How does a binder grip a surface that mixes aromatic rings, tiny alanine side chains and charged carboxylates? Burying nonpolar groups releases water favorably, while burying polar ones is costly unless they find new partners. That is the problem posed by this site on a bacterial glyoxalase domain protein, and the binder is a 115-residue nanobody.

Target sequence: MDPGGDFWLNVGQQEPMHFVFSAQTCQEVDAFYQAALAAGGKDNGAPSERKNYHVGYYAAFVIDPDGNNIEAVYHKK

Starting nanobody: QLQLVESGGGLVQAGGSMRLSCAASRNISFIVMGWHRQAPGKQRELVAKIPFILTDYADSVKGRFTISRDNTKNTVYLQMNSLKVEDTAVYYCAALALSNNREYWGQGTQVTVSS

Modelled complex:
Amino acid sequence: MDPGGDFWLNVGQQEPMHFVFSAQTCQEVDAFYQAALAAGGKDNGAPSERKNYHVGYYAAFVIDPDGNNIEAVYHKK
Amino acid sequence: QLQLVESGGGLVQAGGSMRLSCAASRNISFIVMGWHRQAPGKQRELVAKIPFILTDYADSVKGRFTISRDNTKNTVYLQMNSLKVEDTAVYYCAALALSNNREYWGQGTQVTVSS
Repeated sequence: MDPGGDFWLNVGQQEPMHFVFSAQTCQEVDAFYQAALAAGGKDNGAPSERKNYHVGYYAAFVIDPDGNNIEAVYHKK
Repeated sequence: QLQLVESGGGLVQAGGSMRLSCAASRNISFIVMGWHRQAPGKQRELVAKIPFILTDYADSVKGRFTISRDNTKNTVYLQMNSLKVEDTAVYYCAALALSNNREYWGQGTQVTVSS
């Protein structure tokens, strides 16, 4: 039963979330990406430097089976 | 709906090694897993975590403890080497399920390091 338009927004699933995990090397970002895809994640950004974010921002993104954006990032020095 | 069962604890002499296991009741590929410990009279502290394949350790255990996972067996391990009396604690397996942001905890397994 939909008791009103806003009821579904308050009772249903929340919006997909964005989770960020720190890596200690570029190789760990690469490994995270490959492992997450192998486990059933969907590609959302292959490992690369994201210069438009910050100098040295090396990151990859995968969508998990529940729709969350999972990011691994390494901050180069 | 995630159940965690620790095993492998017991008595060990200082300088020895021990491997703890944590069996999860479902797939853990997209679950952040970790180990915590609580010594008598102290607050529970993070020992190691393994978000996916990334690892992070408390300073007191770096170089001595290794966390790993086998997603095909839904199991997380803590290999503890060069054990010290101060490592004596109840060790808990913990999980953070990202889909609902819920924490799940095992019942704990006692590790006792004797001199």

All structures and binding effects here are computed, not measured. Residues are numbered sequentially along each chain, without an antibody scheme. Each variant is built on and compared with the reference, the best design so far. The first reference is the starting nanobody, which cannot be placed reliably on the target.

Q: Is F30→I + P51→V, in the binding loops CDR1 and CDR2, harmful or helpful?

A: Harmful, by prediction. Neither design has a dependable binding position, so contacts cannot explain the loss.

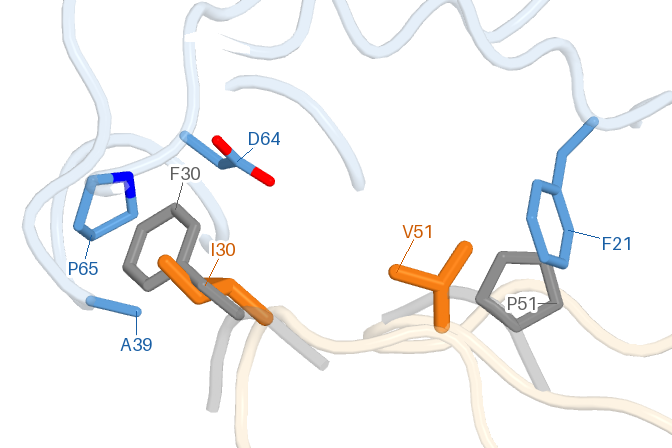
F30→I + P51→V near target F21, A39, D64 and P65, with the old binder laid onto the new pose; old side chains are gray, new ones orange and target residues blue. Throughout, dashed lines are the polar contacts of just the one model drawn; the discussion ignores those that don't recur across predictions.

Q: What's the predicted effect of F30→I alone?

A: Negative. Trading this CDR1 ring for a branched side chain is unfavorable even with P51 intact. Placement remains too uncertain to say why.

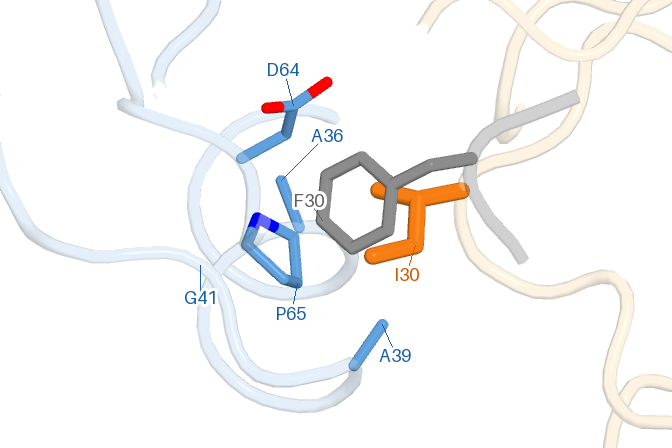
F30→I beside target A36, A39, G41, D64 and P65.

Q: How does L98→N, in CDR3, stack up against the reference?

A: Behind it in predicted binding. A polar amide replaces a nonpolar side chain of similar size, but there are no trustworthy contacts to compare. The starting nanobody remains the reference.

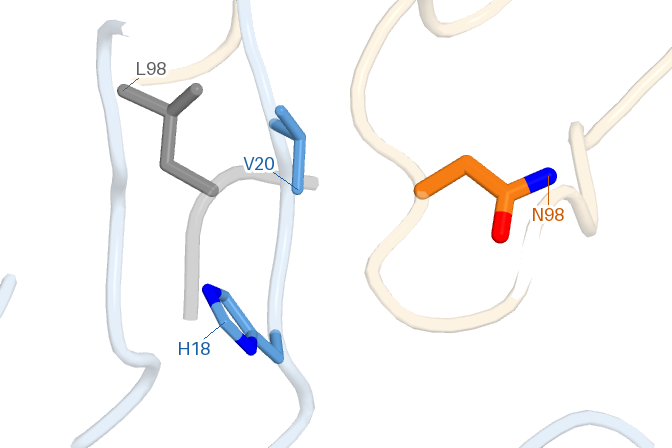
L98→N near target H18 and V20, with the old binder laid onto the new pose.

Q: What's the likely effect of P51→F + N101→R, in CDR2 and CDR3?

A: A large predicted gain in binding. The nanobody now settles into a defined position, with F51 against target F21, F32 and I70, while R101 only grazes target M17 and F19. A ring meeting a hydrophobic cluster is a plausible cause, though this variant cannot separate the two mutations. Both go into the new reference.

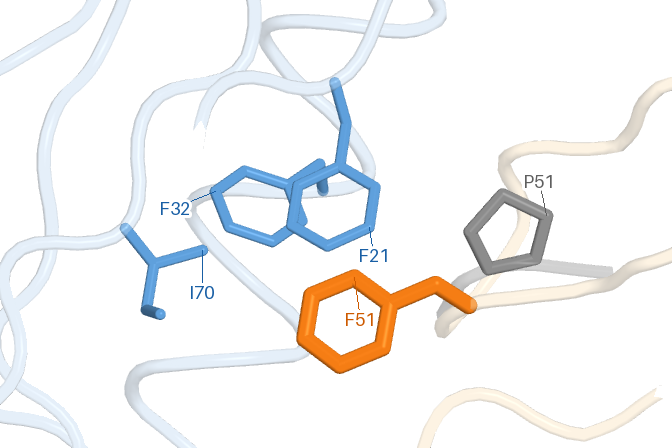
P51→F with target F21, F32 and I70.

Q: Is L54→Y, in CDR2, harmful or helpful?

A: Harmful, the prediction suggests. Tyrosine touches target F21, A23 and F32 just as leucine does, but binder V32 loses target F21 and binder F51 loses target F32. The larger ring may nudge its neighbors out of place.

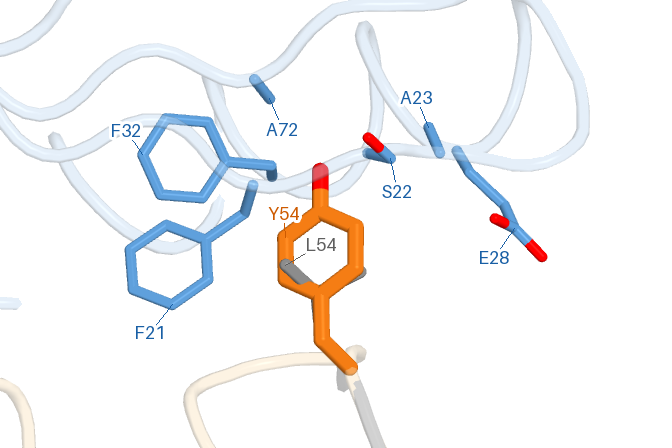
L54→Y near target F21, A23 and F32, with the old binder laid onto the new pose.

Q: What's the computed effect of F30→K on binding?

A: Strongly negative. In the reference, F30 lies against target A36, A39, G41, D64 and P65; with lysine, the nanobody has no reliable placement. Despite the nearby aspartate, this patch of mostly small residues seems to suit a flat ring better than a flexible, charged chain.

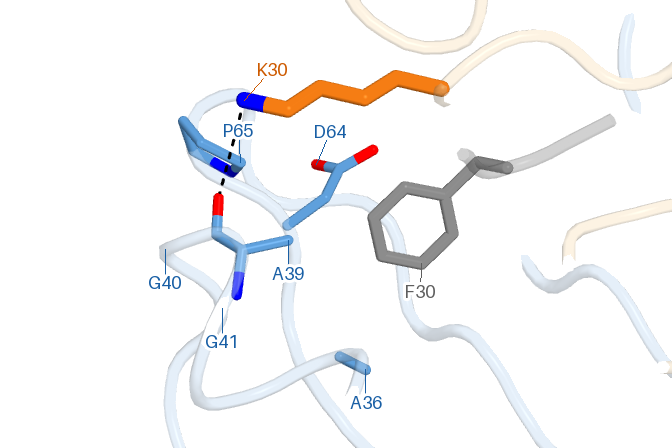
F30→K beside target A36, A39, G41, D64 and P65.

Q: How does R101→W compare with the reference?

A: Roughly level in predicted binding. Tryptophan rests on target F19, where arginine only skims M17 and F19. The closer contact brings no clear benefit, which suggests a peripheral position, and R101 stays.

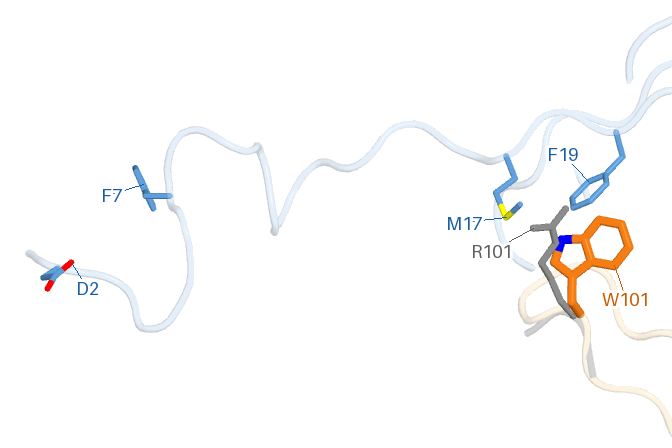
R101→W with target D2, F7, M17 and F19.

Q: What's the likely effect of F30→D + F52→I?

A: A large loss in binding is expected. F30 covers its patch beside target D64, and F52, in CDR2, lies along the target helix at F32, A35, A36 and A39. With both replaced, no dependable arrangement emerges. Repulsion between binder D30 and target D64 may contribute, but the loss cannot be assigned to either mutation alone.

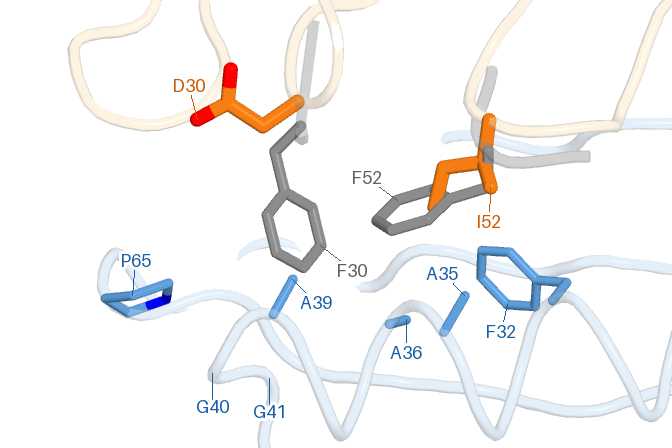
F30→D + F52→I near target F32, A35, A36, A39 and P65.

Q: Is F30→S harmful or helpful?

A: Very harmful, as modelled. The ring's contacts with the target helix and loops give way to an uncertain placement. Serine is uncharged, so the missing ring, more than any added charge, looks like the common problem at position 30.

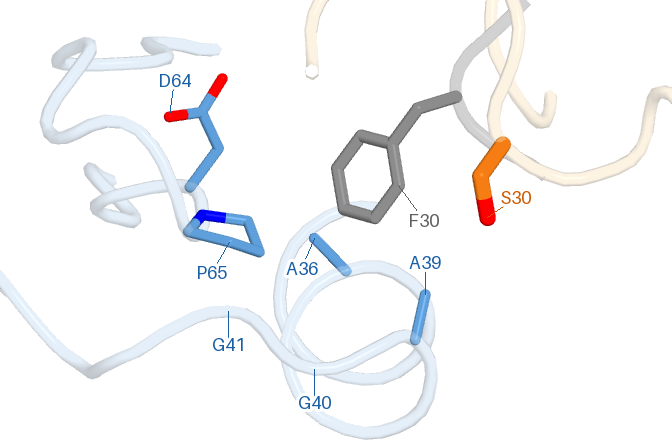
F30→S beside target A36, A39, G41, D64 and P65.

Q: What's the predicted effect of I53→F + R101→K?

A: Negative. In CDR2, I53 touches target E28 and A31, whereas phenylalanine lies farther along the helix, on A31 and A35. K101 brushes target Q13 in place of M17 and F19. Extra bulk at 53 may fit poorly, though the lysine could share the blame.

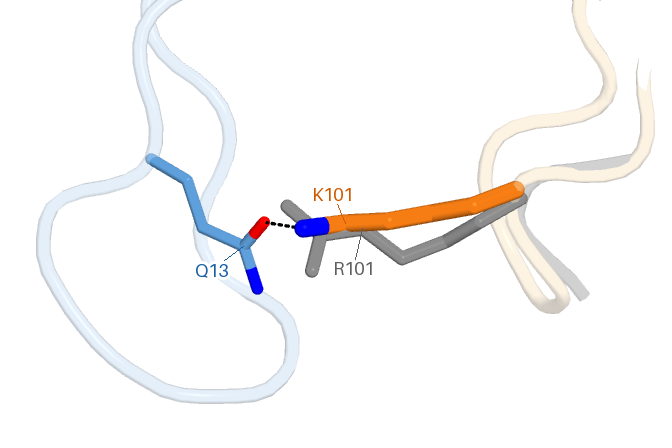
R101→K near target Q13, with the old binder laid onto the new pose.

Q: How does F52→Q stack up against the reference?

A: Behind it, by prediction. Glutamine keeps target F32 and A36 but gives up A35 and A39, while binder I53 picks up target F32. This nonpolar helix face probably offers an amide little in return for the water it sheds.

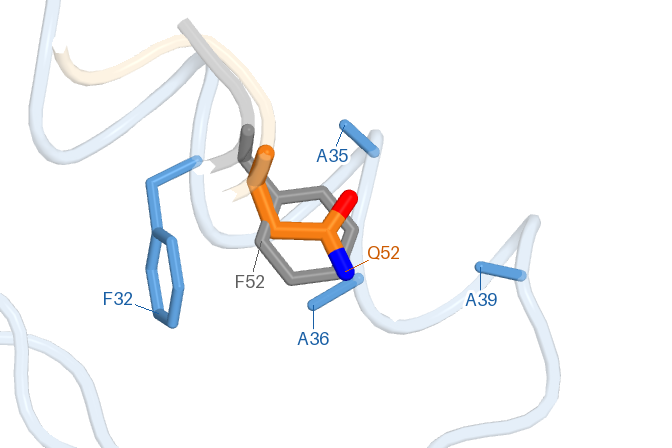
F52→Q with target F32, A35, A36 and A39.

Q: What's the likely effect of F51→V?

A: A large predicted loss in binding. Of the ring's three target partners, F21, F32 and I70, valine reaches only F21. Being hydrophobic is apparently not enough here without the reach to span the cluster.

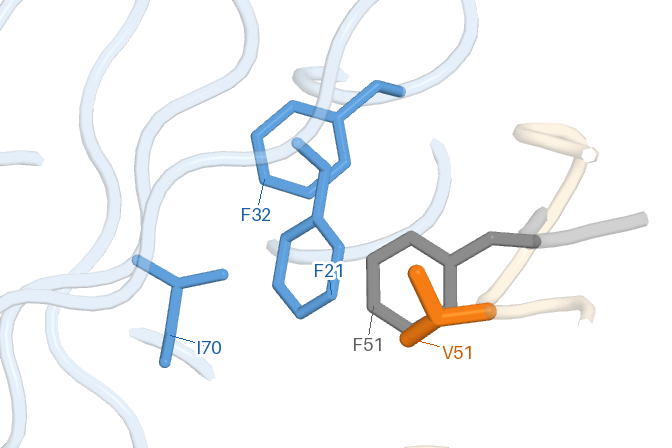
F51→V with target F21, F32 and I70.

Q: Is F52→Y harmful or helpful?

A: Very harmful, according to the prediction. Phenylalanine fits against target F32, A35, A36 and A39, yet one added hydroxyl leaves the nanobody without a reliable placement. That group may lack room or a hydrogen-bond partner.

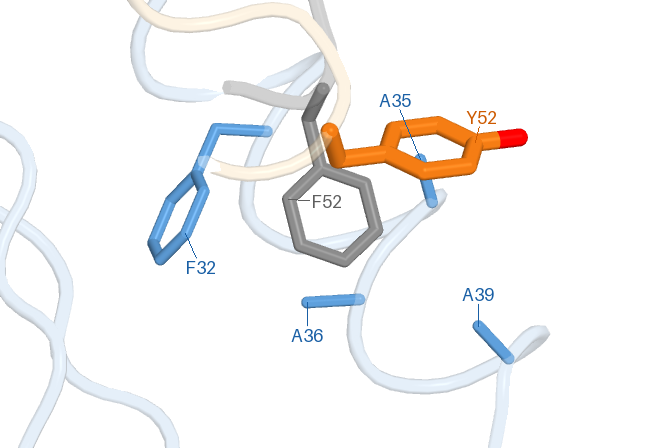
F52→Y with target F32, A35, A36 and A39.

Q: What's the modelled effect of L54→N on binding?

A: Strongly negative. Asparagine keeps target F21 and forms a hydrogen bond to the backbone of target S22, but drops leucine's contacts with target A23 and F32. Binder V32, F51 and F52 also lose target F21, F32 and A39, respectively. One hydrogen bond seems a poor trade for so much packing.

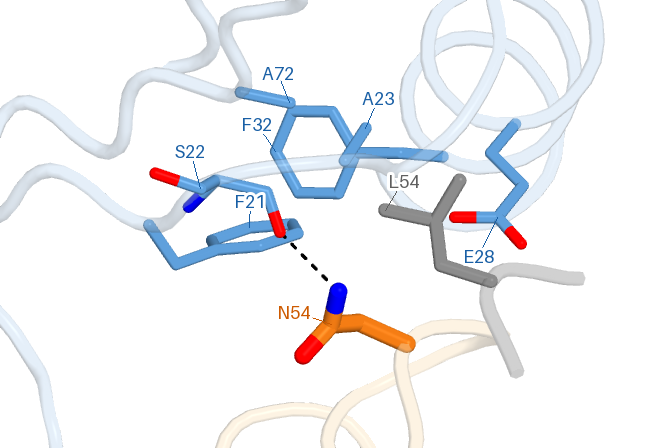
L54→N near target F21, S22, A23 and F32.

Q: How does I53→V compare with the reference?

A: Ahead of it in predicted binding, so this variant becomes the reference. Valine is one carbon smaller and touches the same target residues, E28 and A31. The contacts do not explain the gain.

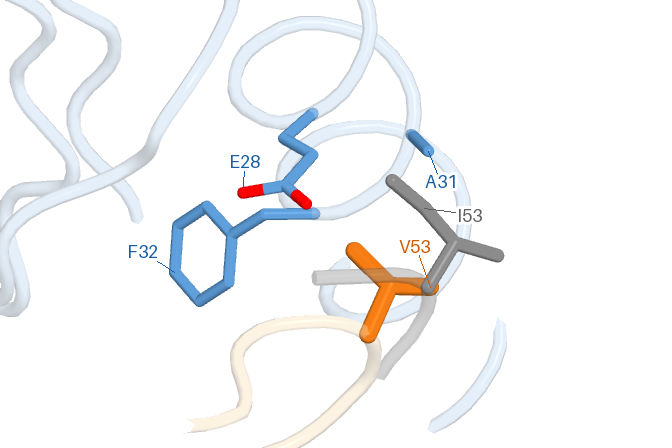
I53→V with target E28, A31 and F32.

Q: What's the likely effect of F52→I as a single mutation?

A: A predicted gain in binding, and I52 joins the reference. Isoleucine keeps target F32, A35 and A36 but not A39. The nanobody shifts, and its V53 leaves target E28. A compact, wholly nonpolar side chain may seat better on the helix despite touching less of it. This points toward F30→D as the trouble in the earlier pair, although position 53 has also changed since.

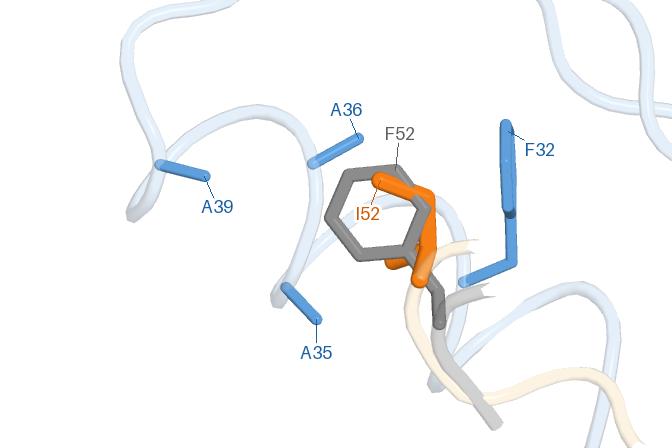
F52→I with target F32, A35, A36 and A39.

Q: Is F51→L harmful or helpful?

A: Harmful, as computed. Like valine, leucine holds target F21 but misses F32 and I70. A new contact between binder L54 and target A72 does not make up the difference. The cluster again appears to favor an aromatic ring.

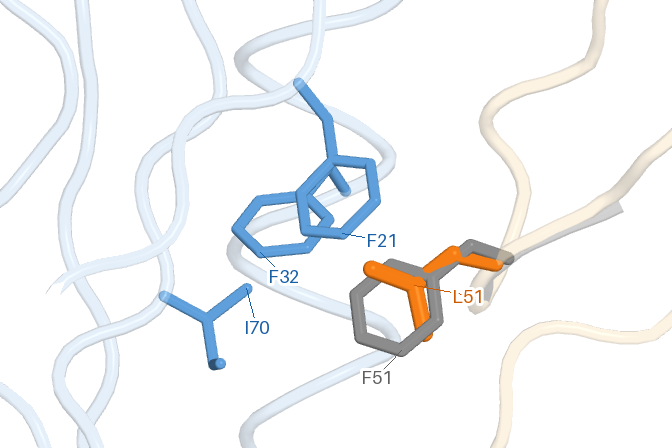
F51→L with target F21, F32 and I70.

Q: What's the predicted effect of S99→T, in CDR3?

A: Neutral. Both side chains carry a hydroxyl, and both residues sit against target D66 and hydrogen-bond to D66 and N68. The extra methyl seems to add nothing, so S99 stays.

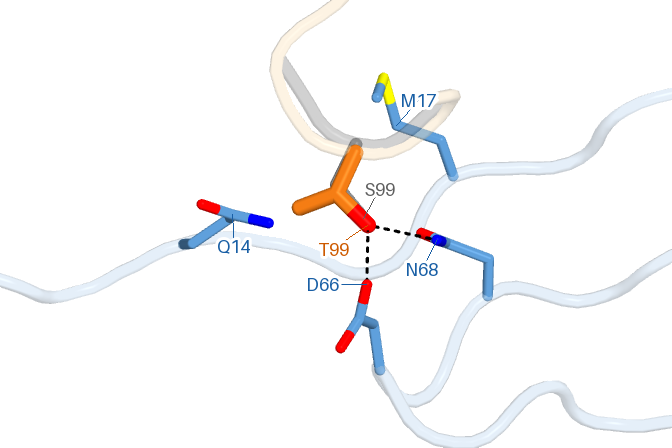
S99→T with target Q14, M17, D66 and N68.

The best design overall carries P51→F + F52→I + I53→V + N101→R. It is predicted to bind far better than the starting nanobody, through a confidently modelled interface.

Final sequence: QLQLVESGGGLVQAGGSMRLSCAASRNISFIVMGWHRQAPGKQRELVAKIFIVLTDYADSVKGRFTISRDNTKNTVYLQMNSLKVEDTAVYYCAALALSNRREYWGQGTQVTVSS

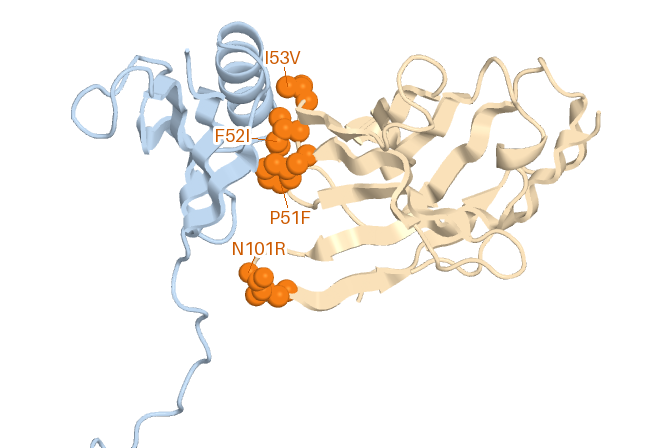
The final complex, with the target pale blue, the binder pale orange and the side chains that differ from the start as orange spheres.

What does this target want from a binder? The predictions favor a mostly hydrophobic face with two phenylalanine anchors: binder F30 on the patch around target A36, A39 and P65, and binder F51 across target F21, F32 and I70. Along the target helix, they favor compact aliphatic side chains, namely binder I52, V53 and L54. Binder V32 and L98 add packing on target F21, with L98 also reaching F19. At the polar edge, serine or threonine at binder position 99 can pair with target D66 and N68, while position 101 accepts arginine or tryptophan about equally.

The predictions argue against giving up the ring at binder position 30 or 51, and against putting an amide or a tyrosine at 52 or 54. They favor a close nonpolar fit in this core over added bulk, or over a hydrogen bond gained at the expense of packing.